Side-chain variants of a minibinder against a Cytophagales DUF6883 domain-containing protein

The surface covered by the binder on the DUF6883 domain-containing protein from Cytophagales spanned a helix and its adjoining charged loop, a set of strands bearing both nonpolar and polar side chains, and a loop carrying a tyrosine. The binder was a helical miniprotein of 86 residues. All structures and effects on binding described here came from computation, and none was measured.

Target sequence: MRLPPPYLITESKLTGYLLKFRDQDDKSNYLGQAGYTLDNWELLLADLLRLVETNDAVLDKPSVYGQSYQVIGELTGPTGRKLSVKTIWMLDIDEEKTKFITLYPNK

Starting binder sequence: SKKEYLEALDIFEKAIKEGKLSSEVIDLLFLTFYLILKAGKFKDAEDFINKMKKTVEENKDKLTEKQKEQLEEVIKMMEEELKENQ

Folding the sequences together gives this model.
Amino acid sequence: MRLPPPYLITESKLTGYLLKFRDQDDKSNYLGQAGYTLDNWELLLADLLRLVETNDAVLDKPSVYGQSYQVIGELTGPTGRKLSVKTIWMLDIDEEKTKFITLYPNK
Amino acid sequence: SKKEYLEALDIFEKAIKEGKLSSEVIDLLFLTFYLILKAGKFKDAEDFINKMKKTVEENKDKLTEKQKEQLEEVIKMMEEELKENQ
């Protein structure tokens, strides 16, 4: 099942968390392997939007607060290197938009 | 339930004390916070943020400067999201 548009990925999630280098065990190191950086953050935005639009979602772990969804897909970064990722999304209370929460490597 | 987010906060504190803070723990905090917001429980979301801040302050001697900067940015993101949803 595909998650419904519109899709919301906040700039601060990309530039302030995913792509900001701070320490080892950093998502920016992982994403950097494919060439995603702060300077080209819009490429990651576009690729995540394509990923959620073109891949099926499955239920994530249930919570008493609601339901999140995982979408597994492939990012092909600016270097041509491919990353298999698991992305986590949530439908808004009003179901007005599908909100990006985070990503991590697909083991 | 509102107690479910206390479990995430316990995992967070334990990770700091054991020197095992990781992006997986940060992801858990984000997921937990956004689920509270989705439920419309804005007072619980505020309490979650305040407890994160208390945990950071009480354990700052176990955090590197870069880890403190990361957590401050995460907290700032959560605070901005809460403000926008009220």

In the starting model, the binder's second helix ran across the site from target Tyr17 and Lys27, past Met90 in the strands, to Tyr65. Its first helix met target Ser63 and Val64, and its fourth reached target Ser12, Gly16, Arg22 and Asp23. Each candidate made one mutation in the best design so far and was compared with that design.

The first candidate changed lysine 66 to aspartate in the binder's fourth helix, and it ranked better. The lysine had rested against target Asp23. The aspartate lay against both Arg22 and Asp23 of the target, forming a salt bridge with the arginine and a hydrogen bond to the Asp23 backbone. These interactions probably outweighed the cost of bringing two acidic side chains close together. Elsewhere, binder Ser23 gained a hydrogen bond to target Asp25, and binder Met77 lost contact with target Gly16. Asp66 was carried forward.

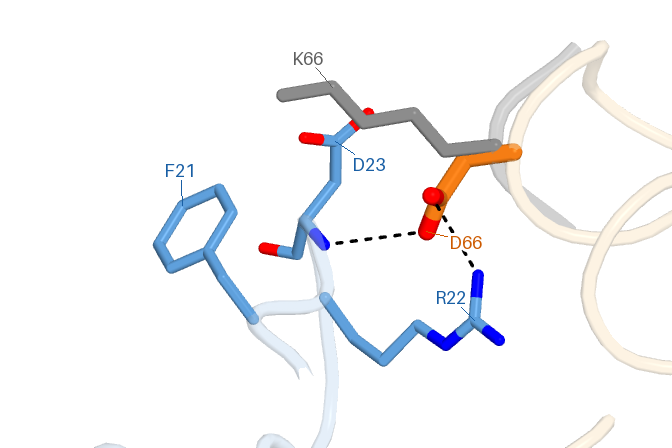
Lysine 66 to aspartate, with the old side chain in gray, the new one in orange, and target Phe21, Arg22 and Asp23 in blue. Here and below, any dashes link polar atoms that lie close in one sampled model; the text goes by what most predictions agree on, which may be fewer bonds.

Mutating phenylalanine 30 to tyrosine in the second helix caused a large decrease in predicted affinity. The phenylalanine had packed against target Lys13 and Tyr17, whereas the variant could not be placed reliably on the target. The site may lack room or a partner for the added hydroxyl group, but there were no dependable new contacts against which to check this.

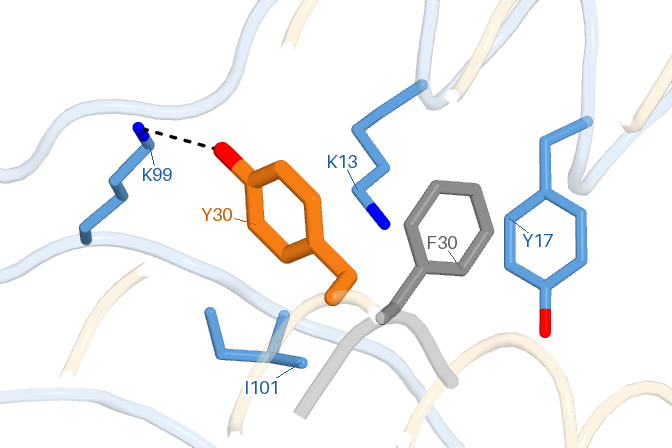
Phenylalanine 30 to tyrosine, shown with target Lys13, Tyr17, Lys99 and Ile101.

With glutamine 70 changed to phenylalanine in the fourth helix, the design ranked worse. The ring kept the glutamine's contact with target Arg22 and also reached target Tyr17, but the salt bridge from binder Asp66 to that arginine disappeared, as did the side-chain hydrogen bond from binder Ser23 to target Asp25. The extra packing, and a hydrogen bond gained between binder Tyr34 and target Lys13, apparently did not repay these losses at the charged loop.

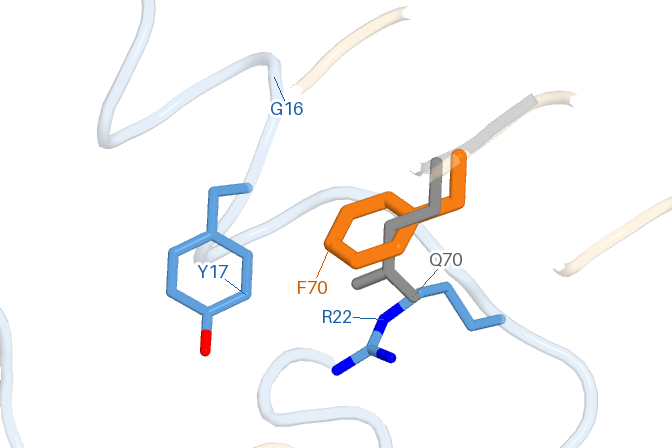
Glutamine 70 to phenylalanine, shown with target Gly16, Tyr17 and Arg22.

Predicted affinity decreased when serine 23, early in the binder's second helix, was mutated to lysine. The backbone at this position still hydrogen-bonded to target Tyr17 and Asp25, but the serine hydroxyl's bond to Asp25 was gone, and the lysine simply lay along target Tyr17, Asp25 and Lys27. Binder Phe30 also lost contact with target Lys13, while binder Lys38 gained a salt bridge to target Asp92. A short hydrogen-bonding group seemed to suit this spot better than a long, flexible chain.

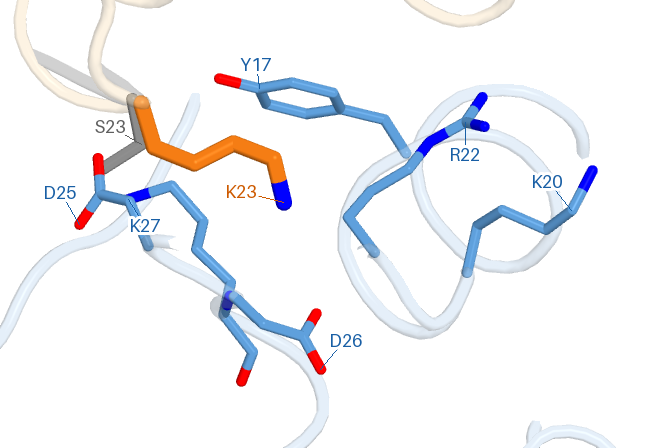
Serine 23 to lysine, with target residues including Tyr17, Asp25 and Lys27.

The candidate changing aspartate 66 to histidine ranked worse. Histidine stayed against target Arg22 and hydrogen-bonded to its backbone, but gave up the salt bridge and the contacts with target Asp23. Being mostly uncharged at neutral pH, it was probably a poor substitute for a carboxylate beside the arginine.

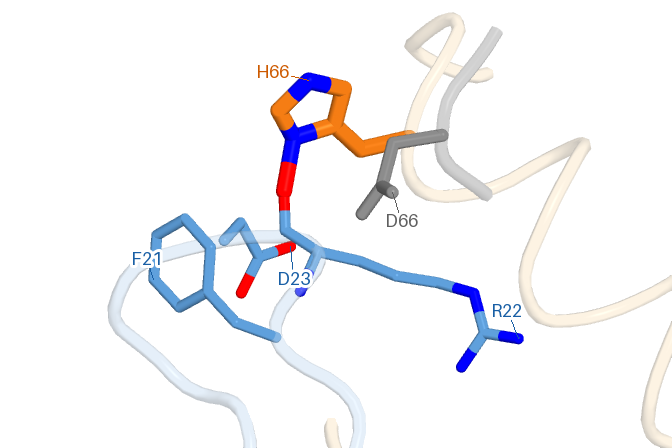
Aspartate 66 to histidine, shown with target Phe21, Arg22 and Asp23.

Near the start of the first helix, mutating lysine 2 to valine left the ranking essentially unchanged. The lysine had made no persistent contact with the target. The valine formed a hydrogen bond to target Tyr65, though through its backbone, which suggested that the side chain mattered little here. Lys2 was retained.

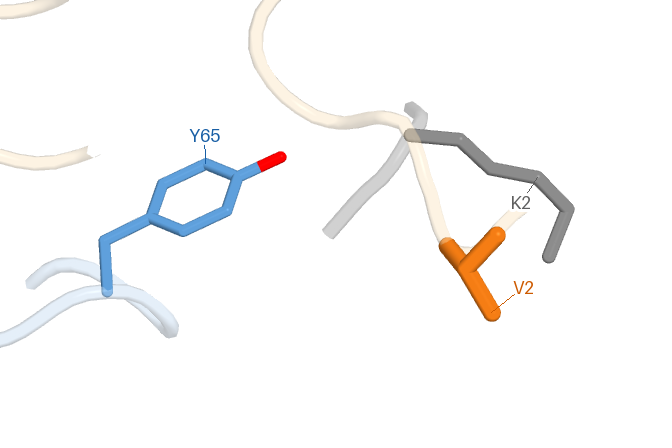
Lysine 2 to valine, shown with target Tyr65.

Changing aspartate 66 to phenylalanine made the design rank far worse. No trustworthy arrangement of the complex emerged, so the ring's contacts were unknown. A bulky nonpolar group could not reproduce the aspartate's salt bridge to target Arg22 or its hydrogen bond to the backbone of target Asp23, and it was presumably ill suited to so polar a loop.

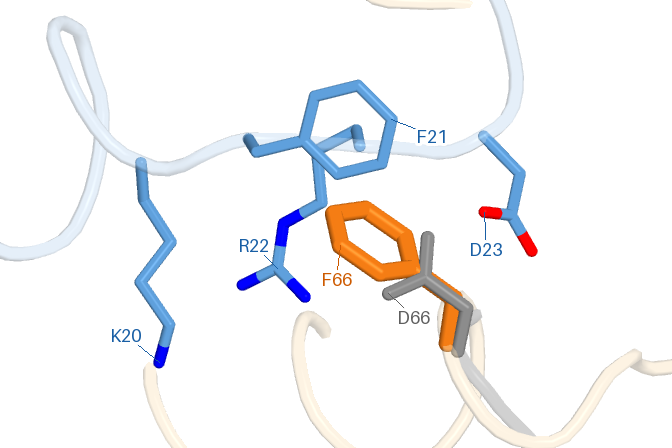
Aspartate 66 to phenylalanine, with the variant laid onto the earlier design's pose beside target Lys20, Phe21, Arg22 and Asp23.

Another candidate changed the binder's serine 23 to glutamine and ranked worse. The longer side chain reached along target Asp25, Asp26 and Lys27 and hydrogen-bonded to the Lys27 backbone. In exchange, the position lost its side-chain bond to target Asp25 and its backbone bond to target Tyr17. As with lysine here, binder Phe30 parted from target Lys13, suggesting that longer residues disturbed the seating of the second helix.

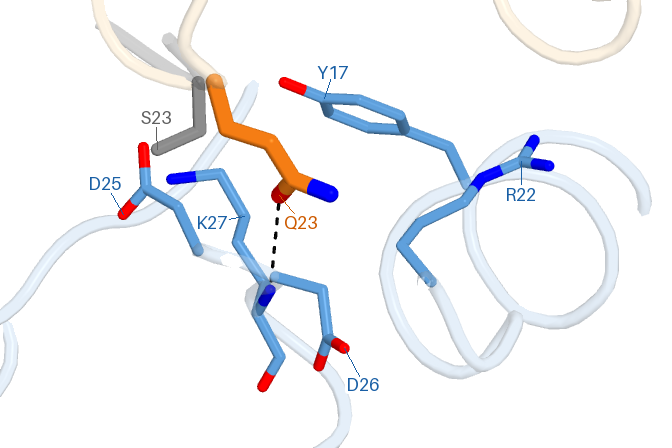
Serine 23 to glutamine, with target residues including Tyr17, Asp25, Asp26 and Lys27.

In the middle of the second helix, mutating leucine 31 to phenylalanine decreased predicted affinity. Leucine had touched target Ile101, whereas the ring lay against target Lys61, Ser68 and Met90. Meanwhile, binder Glu4 lost its packing against target Ser63 and its hydrogen bond to the backbone of target Val64, and binder Tyr5 lost contact with target Tyr65. The larger side chain may have been accommodated at the expense of the first helix.

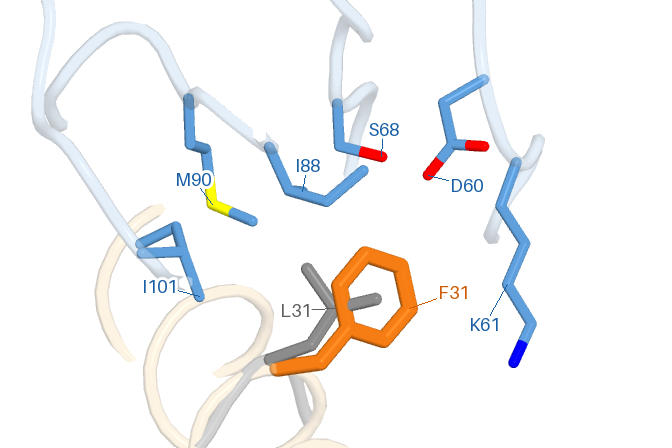
Leucine 31 to phenylalanine, with target residues including Lys61, Ser68, Met90 and Ile101.

Toward the end of the second helix, mutating lysine 38 to phenylalanine produced a large increase in predicted affinity. Lysine had lain against target Met90 and hydrogen-bonded to the backbone of target Leu91. The ring gave up that bond but packed against target Met90, Asp92 and Lys99. Nearby, binder Leu31, Leu35 and Phe42 gained contacts with target Met90, Gln67 and Ile93, respectively. A broad aromatic face probably covered the methionine and the aliphatic part of Lys99 better, and removing a positive charge near that target lysine may also have helped. Phe38 was carried forward together with Asp66.

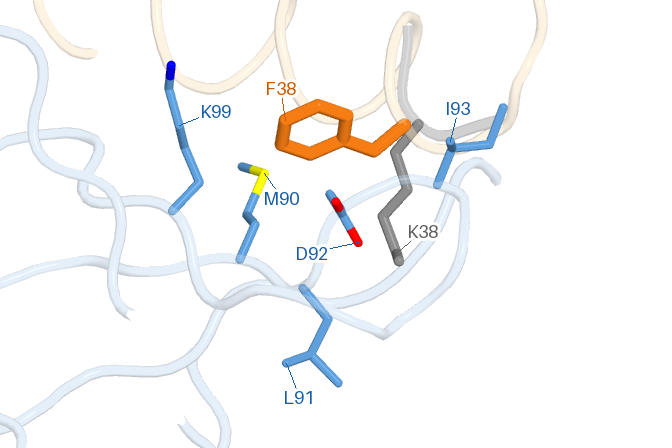
Lysine 38 to phenylalanine, shown with target Met90, Leu91, Asp92, Ile93 and Lys99.

On this background, the candidate changing phenylalanine 38 to glutamine ranked worse. Glutamine still touched target Met90 and hydrogen-bonded to the backbones of target Gln67 and Leu91, but no longer packed against target Asp92 or Lys99. Binder Leu31, Tyr34 and Phe42 also lost their respective contacts with target Met90, Lys99 and Ile93. Nonpolar coverage appeared to be worth more here than added hydrogen bonds.

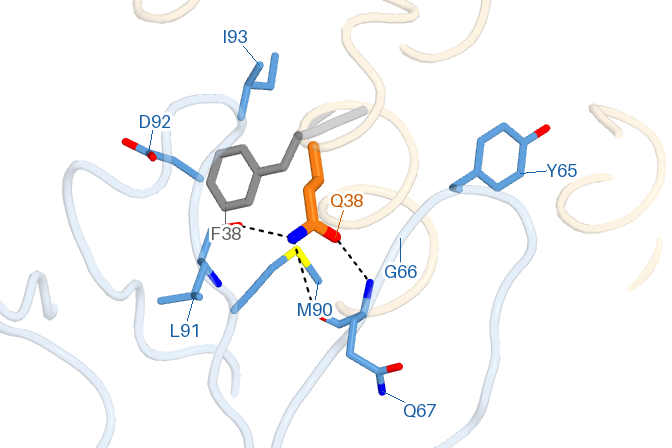
Phenylalanine 38 to glutamine, with target residues including Gln67, Met90 and Leu91.

Mutating aspartate 66 to serine sharply decreased predicted affinity. Serine made only a hydrogen bond to target Asp23 and did not engage target Arg22. Farther away, binder Leu31 and Tyr34 came off target Met90, and binder Phe42 off target Ile93. Since a small polar residue also fell short, as lysine, histidine and phenylalanine had, negative charge was the likeliest source of the aspartate's advantage.

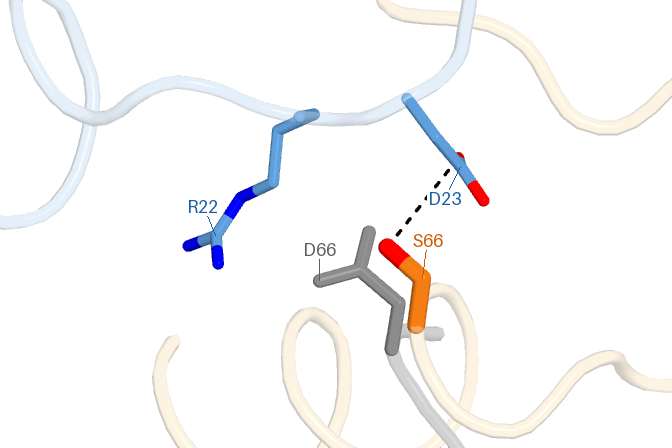
Aspartate 66 to serine, shown with target Arg22 and Asp23.

When tyrosine 5 in the first helix was changed to isoleucine, the design ranked worse. Both side chains packed against target Tyr65, so the local contacts did not explain the difference. The loss of packing between binder Leu31 and target Met90, and between binder Phe42 and target Ile93, may have contributed, despite new salt bridges from binder Glu73 to target Lys20 and Arg22.

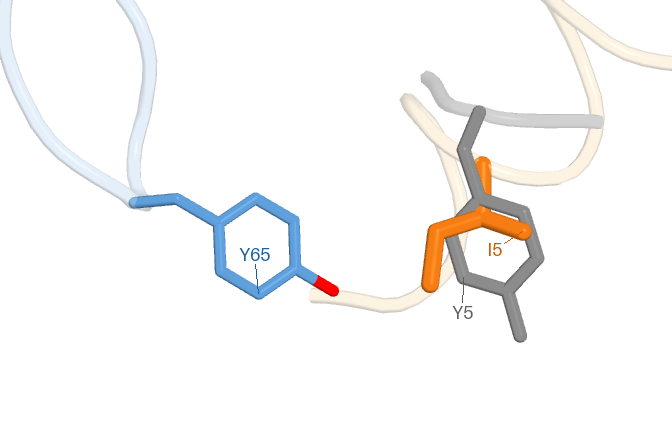
Tyrosine 5 to isoleucine, shown with target Tyr65.

The mutation of phenylalanine 38 to arginine gave a candidate that ranked far worse. Arginine lay along target Met90, Leu91 and Ile93 and, like the original lysine, hydrogen-bonded to the Leu91 backbone. It lacked the ring's contacts with target Asp92 and Lys99, and binder Leu31 and Phe42 lost theirs with target Met90 and Ile93. Both basic residues thus ranked far below phenylalanine, consistent with a patch that disfavored a flexible, positively charged side chain.

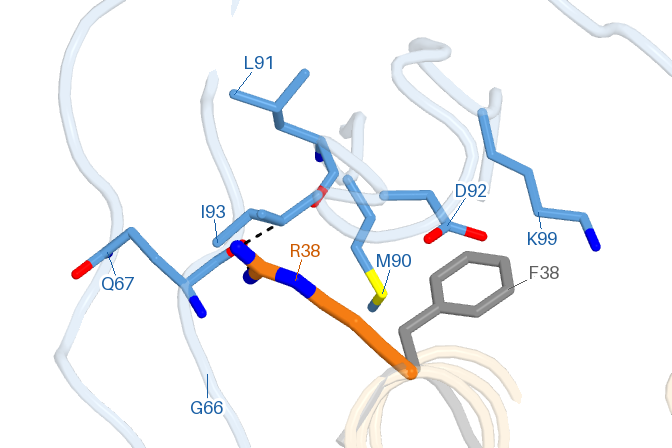
Phenylalanine 38 to arginine, with target residues including Met90, Leu91, Ile93 and Lys99.

Changing glutamine 67 to glutamate in the binder's fourth helix had no appreciable effect on predicted affinity. The glutamine had only grazed target Gln24, and the glutamate found no lasting partner. Negative charge in this region evidently needed a suitable placement, such as that of binder Asp66, to be useful. The mutation was not kept.

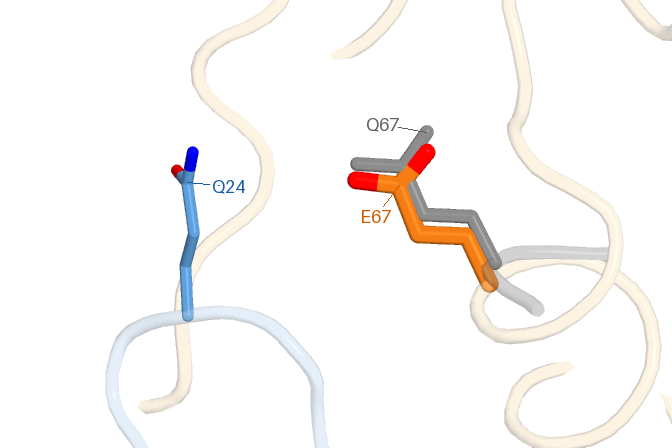
Glutamine 67 to glutamate, shown with target Gln24.

In the third helix, changing aspartate 44 to phenylalanine led to a worse ranking. Neither residue did more than brush target Tyr65, so the cause was probably indirect. Although binder Glu4 gained contact with that tyrosine, binder Ser23 lost its backbone hydrogen bond to target Asp25, and binder Leu31 and Phe42 again separated from target Met90 and Ile93.

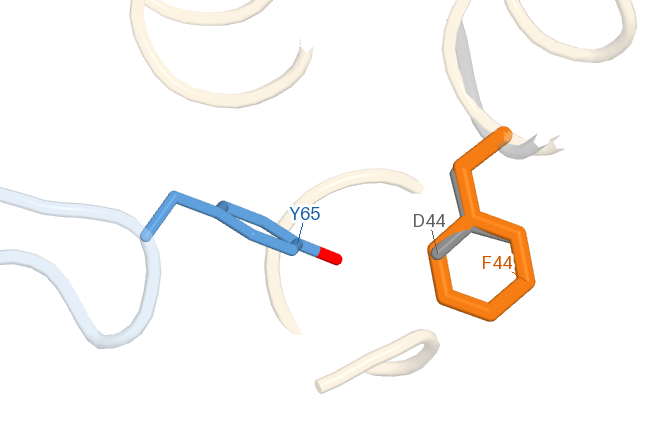
Aspartate 44 to phenylalanine, shown with target Tyr65.

After mutation of phenylalanine 38 to isoleucine, predicted affinity decreased. Isoleucine preserved the packing against target Met90 and Asp92 but did not reach target Lys99, and binder Phe42 lost contact with target Ile93. Nonpolar character alone therefore seemed insufficient, with the reach and flat shape of the ring probably also counting.

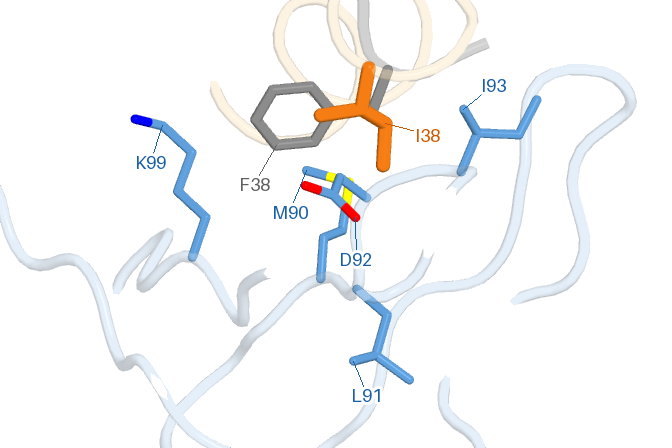
Phenylalanine 38 to isoleucine, with target residues including Met90, Asp92, Ile93 and Lys99.

A candidate changing serine 22 to histidine, in the loop before the binder's second helix, ranked about the same. A marginal contact with target Asp25 was exchanged for an equally faint one with target Gln24, as might be expected at the rim of the interface. Ser22 was retained.

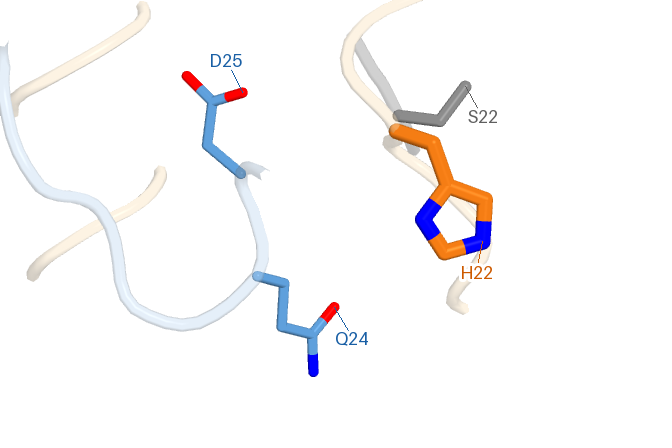
Serine 22 to histidine, shown with target Gln24 and Asp25.

The best design overall combined lysine 66 to aspartate with lysine 38 to phenylalanine. It ranked far better than the starting design, and its interface was predicted with confidence.

Final binder sequence: SKKEYLEALDIFEKAIKEGKLSSEVIDLLFLTFYLILFAGKFKDAEDFINKMKKTVEENKDKLTEDQKEQLEEVIKMMEEELKENQ

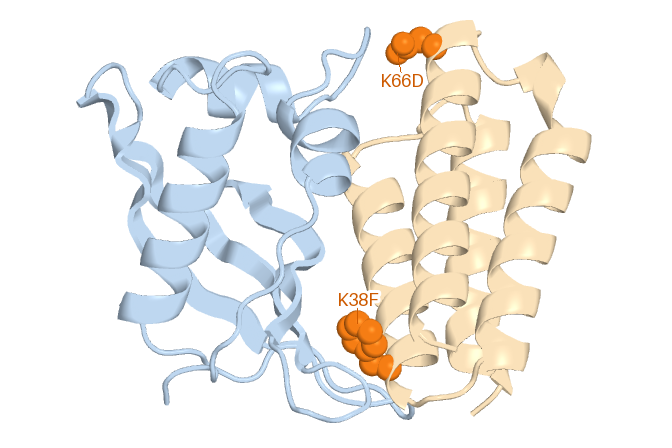
The whole final complex, with the target in pale blue, the binder in pale orange, and the side chains that differ from the start as orange spheres.

Taken together, the predictions favored a binder whose second helix carried most of the interface. They preferred an aromatic ring at position 38, over target Met90 and Lys99, supported by binder Leu31, Tyr34 and Leu35 around the same methionine and by binder Phe42 against target Ile93. Near target Tyr17, they favored phenylalanine at binder position 30 and a small polar serine at position 23. Binder Asp27, which was not varied, hydrogen-bonded to target Tyr17 and Thr102 and paired with target Lys27. On the flanking helices, the preferred residues were a negatively charged aspartate at position 66, facing target Arg22, and a tyrosine at position 5, against target Tyr65.

The predictions disfavored basic residues at binder position 38 and, less strongly, glutamine or isoleucine there. They also weighed against neutral or positive side chains at 66, an added hydroxyl at 30 and long side chains at 23. Aromatic bulk was not a general benefit: phenylalanine at 31, 44 or 70 lowered predicted affinity, each time with the loss of existing contacts elsewhere in the interface.